Student: The target is a calcineurin-like phosphoesterase domain-containing protein from Alphaproteobacteria: MPDIHIALLSDLHLDVRRRVLQRSNSDAAACAASMAQLADEARETAASADLVVVPGDIDVGTAGLEWAAATFPRQPVLYIAGNHEFYRYEHGSLIGQLREAAAATDNVRFLEHDEIELTLKGRQVRVLGCTAWTDYQLYGAGVADEAMRRAEELMYDHKRITFGDSLFRPQDALQLHTRAAAWLQARLSARASGTTIVVTHHAPTPDSIEPRFRNDSLSPAFASDLSALMHRHAPPLWLHGHTHYNVDYAVGATRVVSHQWGYPNEDVARGARVIAV

The starting minibinder is: MEKYISNKEFLKLYKVFADLDNKNWQKVYKGFKSGEKISIKELIKSLDNLAETKKEYAKEAHQWIMQLEDKL

Backbone model:
């Protein structure tokens, strides 16, 4: 059977890159050209792919989804929201807006607790997608309260996202993760005739944490340990973002991959990474 | 209108970057110690410079920049 080629990219943070360019350059045309070149590079490096997968943190609001639609006009695109998409929005309202924005495109599907089936090169592919968030238990339940306290103090998520009528709290992220993990378990248990791919924004194991942040009490805000789902159900591929640290490792029969750009000057990656499945 | 970071918030930010061997950053700290108010716009410029010149601090610098931009 032929390989399916997936182009992967996330955590572009185009809003941050645009603001840095604007602060350092008074020429609007030069700023626009620099931003367009980033899109050109992404499109060119993704050109051989059958599917583009975007695990989020592209831009704030719907702008990243619109950017993906314009950048990859010849491929189907699967888009996951990261935490940055929600900045300055109410959580449920942005989900609705992303669904509307995707429906207005020819090529982008937005996934939040969504399962889709595709036929690519004659093969059946099932994709499960959600932001996932975190349960703060990456280093055990005993340190979860400290991780939540540090997340509330240090992360922008808890200062500019609203959840209903209030600011989005670590407890709300935990509730969202609990629902996502249960949903993933239920859907992974269901029989599928083809290749299953899982896409989350938040990282699915401690092996996605950059070595310099291992044992950092904030690291549980970036990853949860979902390795039991991987051992039990063995989806061949799990794609993620959020950590700004690119990985390609195995947990049993599950390959975990990320391809993230990071903030300006982090120099983690550029363009898209094409993966064969 | 010029906006200034609170002393409490500056110390949180400084703790993250305390070991930084960067002349612009050391100048900011010396000003703080002498009782100088720290402009949020100027602090963002210093953090931009830090992200460009010390890549290992770029993540933390941009996280702080985003929070500081909200105060403008």
């Amino acid at each position: 059977m032929p390989d399916i080629h997936i182009a992967l990219l996330s955590d572009l943070h185009l809003d941050v890159r645009r603001r840095v360019l604007q602060r350092s350059n008074s020429d609007a045309a030069a700023c626009a050209a620099s931003m367009a070149q980033l899109a050109d590079e992404a499109r060119e490096t993704a050109a051989s792919a059958d599917l583009v997968v975007v695990p989020g943190d592209i831009d704030v609001g719907t702008a990243g989804l619109e950017w993906a639609a314009a950048t990859f006009p010849r491929q189907p695109v699967l888009y996951i929201a990261g935490n940055h998409e929600f900045y300055r929005y109410e959580h449920g309202s942005l989900i609705g807006q992303l669904r509307e924005a995707a429906a207005a495109t020819d090529n982008v599907r937005f996934l939040e607790h969504d399962e889709i089936e595709l036929t690519l090169k004659g093969r059946q592919v099932r994709v499960l997608g959600c932001t996932a968030w975190t349960d703060y238990q990456l280093y055990g339940a005993g340190v979860a309260d400290e991780a939540m306290r540090r997340a509330e103090e240090l992360m922008y998520d808890h200062k500019r996202i609203t959840f209903g009528d209030s600011l989005f709290r670590p407890q709300d992220a935990l509730q969202l993760h609990t629902r996502a993990a249960a949903w993933l378990q239920a859907r992974l248990s269901a029989r599928a005739s083809g290749t299953t791919i899982v896409v989350t924004h938040h990282a699915p194991t401690p092996d996605s944490i950059e070595p310099r942040f291992r044992n950092d009490s904030l690291s549980p805000a970036f990853a949860s340990d979902l390795s039991a789902l991987m051992h039990r159900h063995a989806p061949p591929l799990w794609l993620h973002g959020h950590t700004h640290y690119n990985v390609d490792y195995a947990v049993g029969a599950t390959r975990v991959v990320s391809h993230q750009w990071g903030y300006p000057n982090e120099d983690v990656a550029r363009g898209a990474r094409v993966i064969a499945v | 209108m010029e906006k200034y970071i609170s002393n409490k918030e500056f110390l949180k930010l400084y703790k993250v970057f305390a070991d930084l061997d960067n002349k612009n950053w050391q100048k900011v700290y010396k000003g703080f110690k002498s009782g100088e108010k720290i402009s949020i716009k100027e602090l963002i410029k210093s953090l931009d410079n830090l992200a460009e010149t010390k890549k290992e601090y770029a993540k933390e610098a941009h996280q702080w920049i985003m929070q500081l931009e909200d105060k403008l």

Tutor: All structures and outcomes here are a model's predictions, plausible but untested by experiment.

Student: The first step mutates the binder with Q26L, D48E and E52K. D48 forms a salt bridge with target R23, E52 grazes N265, and Q26 has no steady contact. What happens?

Tutor: Together they are predicted to diminish binding sharply. No reliable pose emerges. A disturbed R23 bridge could contribute, but no mutation is isolated.

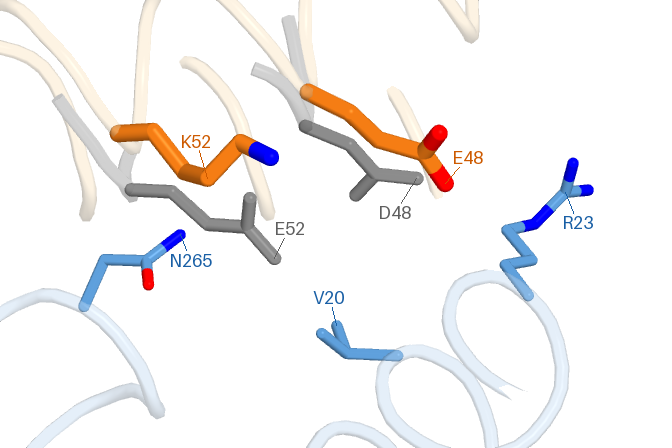
D48E and E52K near target V20, R23 and N265, with old side chains gray, new ones orange and target residues blue. Each close-up shows one of several predicted models, with close polar atoms joined by dashes; the description keeps to bonds found in a majority of the models.

Student: What about E56G? E56 hydrogen-bonds to target R212 through a backbone atom.

Tutor: It is predicted to boost binding, giving the best design so far. Glycine only brushes R212, so the contacts don't explain the gain.

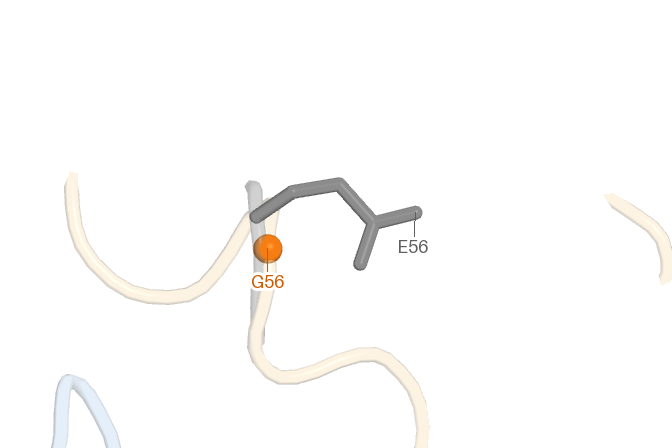
E56G, with no target residue near enough to draw.

Student: Next come K55M, K59S and I65W. K55 pairs with target D267; K59 pairs with E266 and touches T243, H244 and Y263; I65 skims R23.

Tutor: Predicted binding is greatly diminished, with no dependable pose. Removing both lysines' salt bridges may hurt, as may the bulky tryptophan.

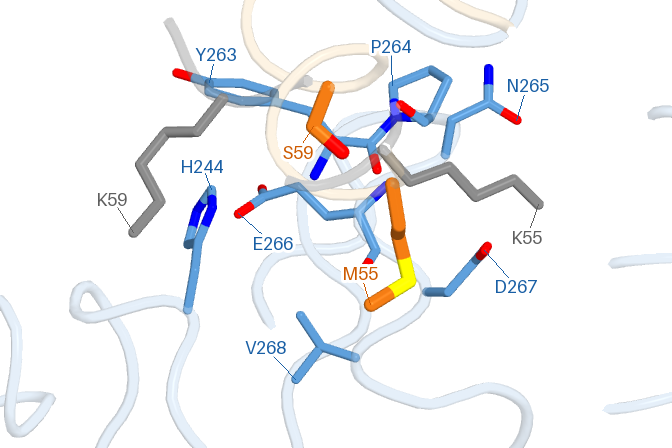
K59S and K55M overlaid on the earlier pose, near target H244 and Y263 through V268.

Student: And I44Q? I44 rests against target R23.

Tutor: This alone is predicted to diminish binding severely, leaving the pose uncertain. Isoleucine's branched, nonpolar shape probably suits the hydrocarbon part of arginine's side chain.

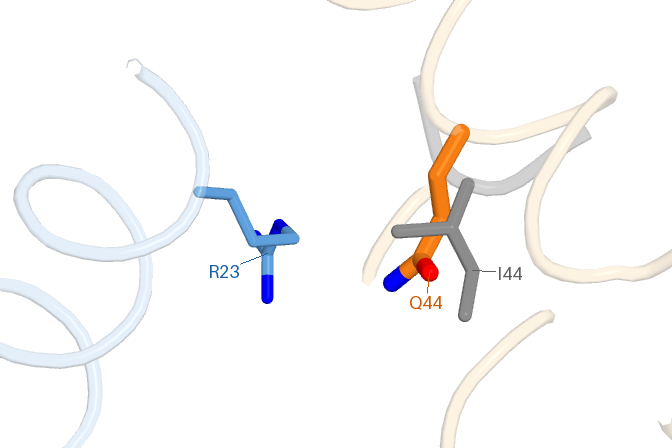
I44Q overlaid on the earlier pose, beside target R23.

Student: How does H62Y fare? H62 touches target V16, Y263 and P264, hydrogen-bonding to P264's backbone.

Tutor: Binding is predicted to diminish steeply, again without a convincing pose. The larger ring may fit this spot less well.

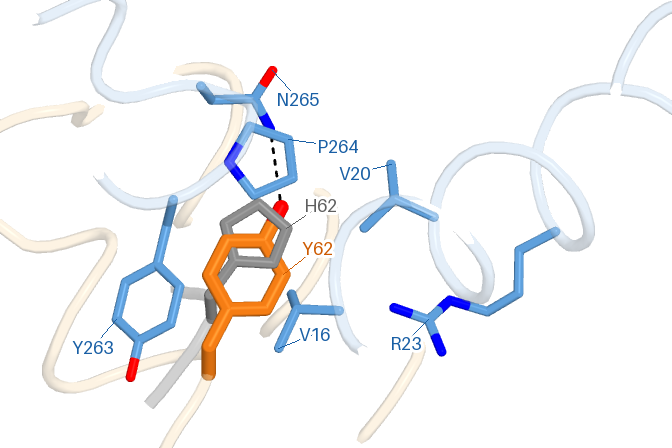
H62Y among target V16, V20, R23, Y263, P264 and N265.

Student: What if K59F replaces the lysine that reaches target T243, H244, Y263 and E266?

Tutor: Predicted binding is essentially unchanged, so K59 stays. Phenylalanine settles against target L154, M155, L218, F222 and Y263. That hydrophobic packing may just offset the lost salt bridges, from K59 to target E266 and binder E60 to target R212.

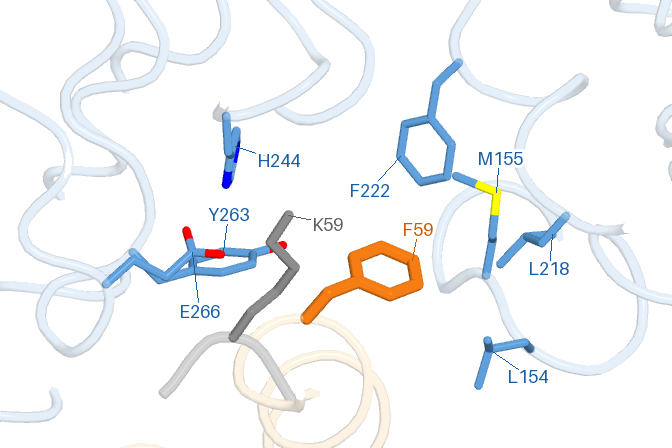
K59F with target L154, M155, L218, F222, H244, Y263 and E266.

Student: Now N22D and E52K? N22, in a binder loop, has no steady contact, and E52 grazes target N265.

Tutor: The pair is predicted to boost binding and joins E56G in the best design so far. K52 leans on N265, while D22 stays clear of the target. The closer contact may help, though E52K was also in the first step and is never tried alone.

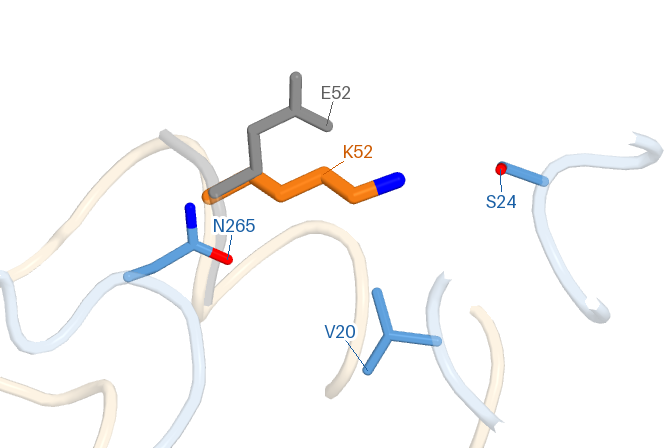
E52K near target V20, S24 and N265.

Student: Suppose K45L accompanies K59F. K45 has no steady contact; K59 still touches target T243, Y263 and E266.

Tutor: The model predicts greatly diminished binding. L45 makes no lasting contact, and F59 packs only against F222. The ring seems to give up lysine's polar bonds without filling the hydrophobic pocket; the contacts don't show why.

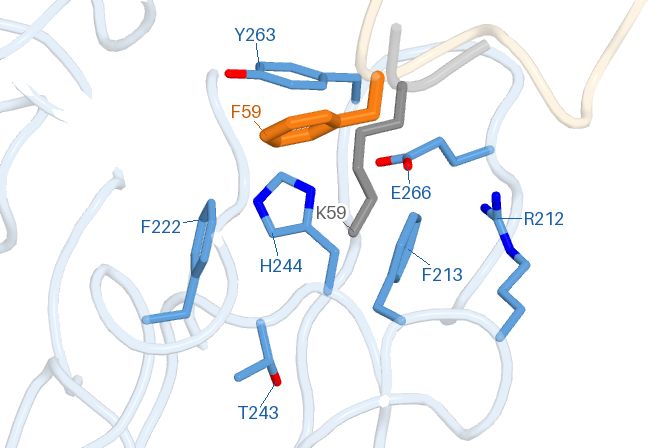
K59F with target R212, F213, F222, T243, H244, Y263 and E266.

Student: What about K55R, K59F and E60F together? The old residues form salt bridges with target D267, E266 and R212, respectively.

Tutor: A boost in binding is predicted, and all three enter the best design so far. The pose shifts. R55 pairs with target E210 and hydrogen-bonds to H244's backbone, despite nearby positive R212. F59 occupies the hydrophobic pocket, while binder F60, V16 and F17 gather on target L154. Burying this nonpolar patch probably helps, but the credit belongs to the combination.

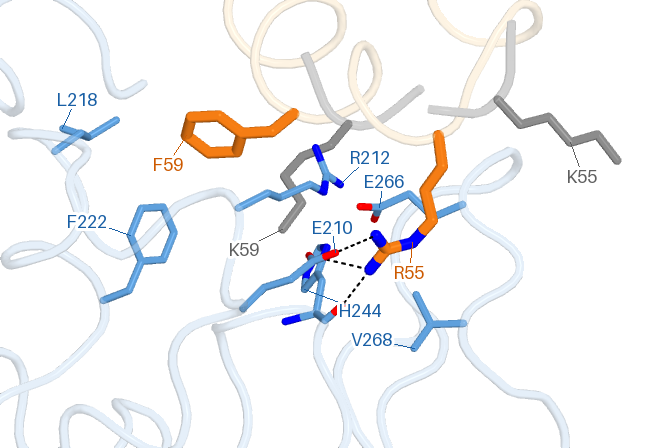
K59F and K55R with target E210, R212, L218, F222, H244, E266 and V268.

Student: The next step is E9D, H62Y and Q67R. E9 has no steady contact, H62 touches target V16 and Y263, and Q67 hydrogen-bonds to L154's backbone and touches Y156 and K159.

Tutor: These are predicted to diminish binding. Y62 gains a hydrogen bond to target N265 and R67 to E153's backbone, but binder V16 and F17 lose their packing. Repulsion between R67 and target K159 may contribute.

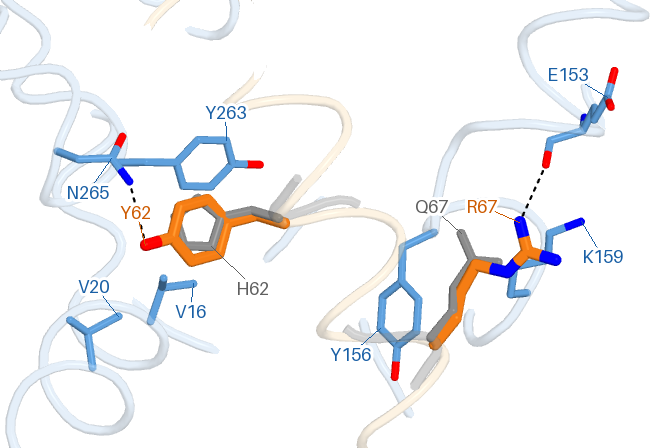
H62Y and Q67R with target V16, V20, E153, Y156, K159, Y263 and N265.

Student: And R55K with Q67R? R55 holds target E210, H244 and E266, while Q67 lies against L154, Y156 and K159.

Tutor: Expect heavily diminished binding. K55 makes only glancing contacts, and R67 again sits near positive K159. In this pose, lysine may lack the reach and hydrogen-bonding options of arginine.

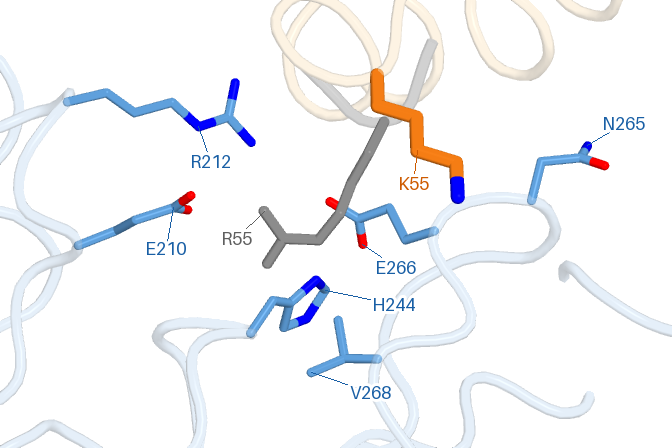
R55K with target E210, R212, H244, N265, E266 and V268.

Student: How about R55K, H62Y and I65T? R55 bridges to target E210, H62 touches target V16 and Y263, and I65 skims R23.

Tutor: They are predicted to diminish binding markedly. Y62 adds contacts and T65 still skims R23, but K55 misses E210, and binder F17 and F59 leave target L154. Losing arginine's anchor is again a plausible cause, though not an isolated one.

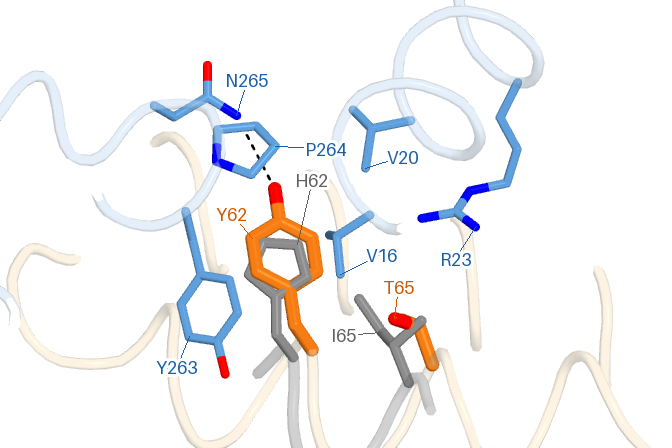
H62Y and I65T with target V16, V20, R23, Y263, P264 and N265.

Student: What do I44L and F59Y do? I44 rests on target R23, and F59 on L154, M155, L218, F222 and Y263.

Tutor: Predicted binding diminishes drastically. L44 loses R23, Y59 keeps only F222 and Y263, and binder R55 loses target E210. Tyrosine's hydroxyl may be unwelcome in the pocket, and nonpolar character alone seems insufficient at 44.

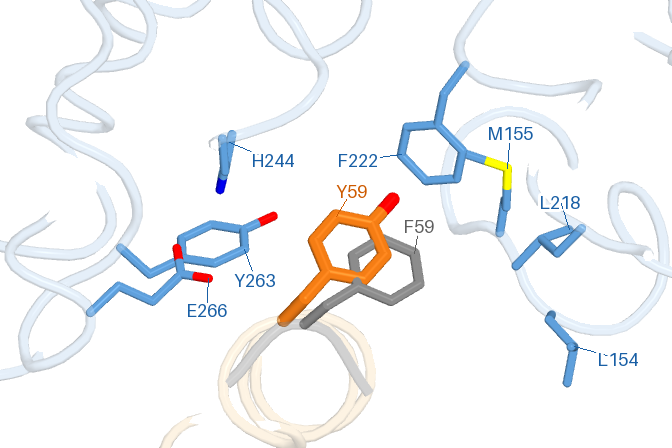
F59Y with target L154, M155, L218, F222, H244, Y263 and E266.

Student: And F59W with Q67D? F59 fills that pocket, and Q67 bonds to target L154's backbone.

Tutor: They are predicted to diminish binding. The pose shifts, and D67 forms salt bridges with target R88 and R160, but W59 packs only on F213 and Y263, and binder I44 leaves target R23. Tryptophan may be too large for the pocket.

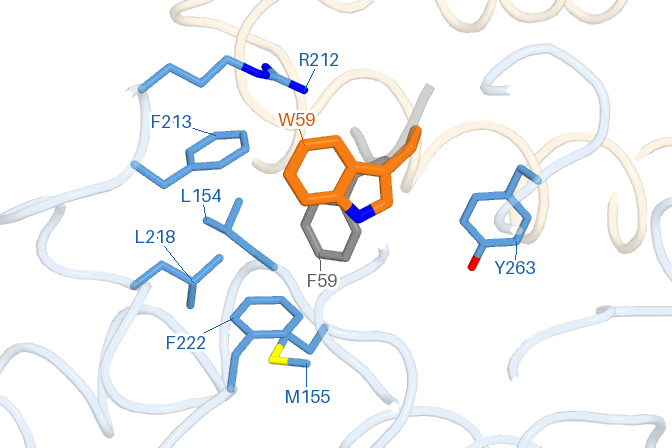
F59W with target L154, M155, R212, F213, L218, F222 and Y263.

Student: Which design is best overall?

Tutor: The one carrying N22D, E52K, K55R, E56G, K59F and E60F, which is predicted to bind far better than the start: MEKYISNKEFLKLYKVFADLDDKNWQKVYKGFKSGEKISIKELIKSLDNLAKTKRGYAFFAHQWIMQLEDKL

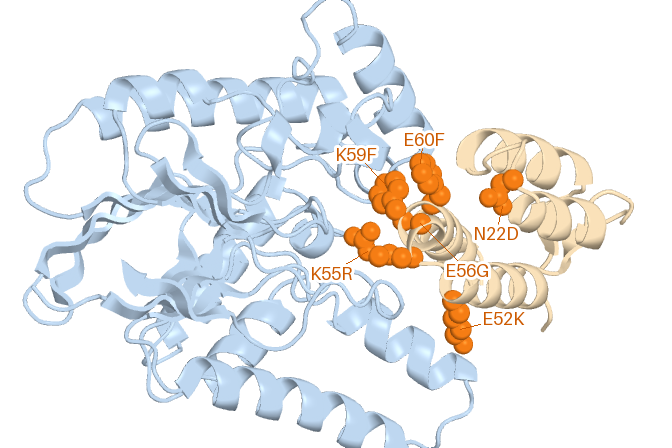
The final complex, target pale blue and binder pale orange, with changed side chains as orange spheres.

Student: What does this target want from a binder?

Tutor: The predictions favor phenylalanine at binder 59 in the pocket of target L154, M155, L218, F222 and Y263, accompanied by F60 on L154 and R55 reaching E210. They also favor glycine at 56, isoleucine at 44 against target R23, histidine at 62 against Y263, and neutral glutamine at 67 beside K159.

Binder D48, E69 and D70 supply negative charge to target R19, R23 and R160, while M66 packs against H84, Y87 and Y156, although none of these is varied alone.

The predictions discourage glutamine at 44 and tyrosine at 62. Less certainly, since they come with other mutations, they argue against leucine at 44, larger rings at 59, either charge at 67, and lysine at 55 in the final pose.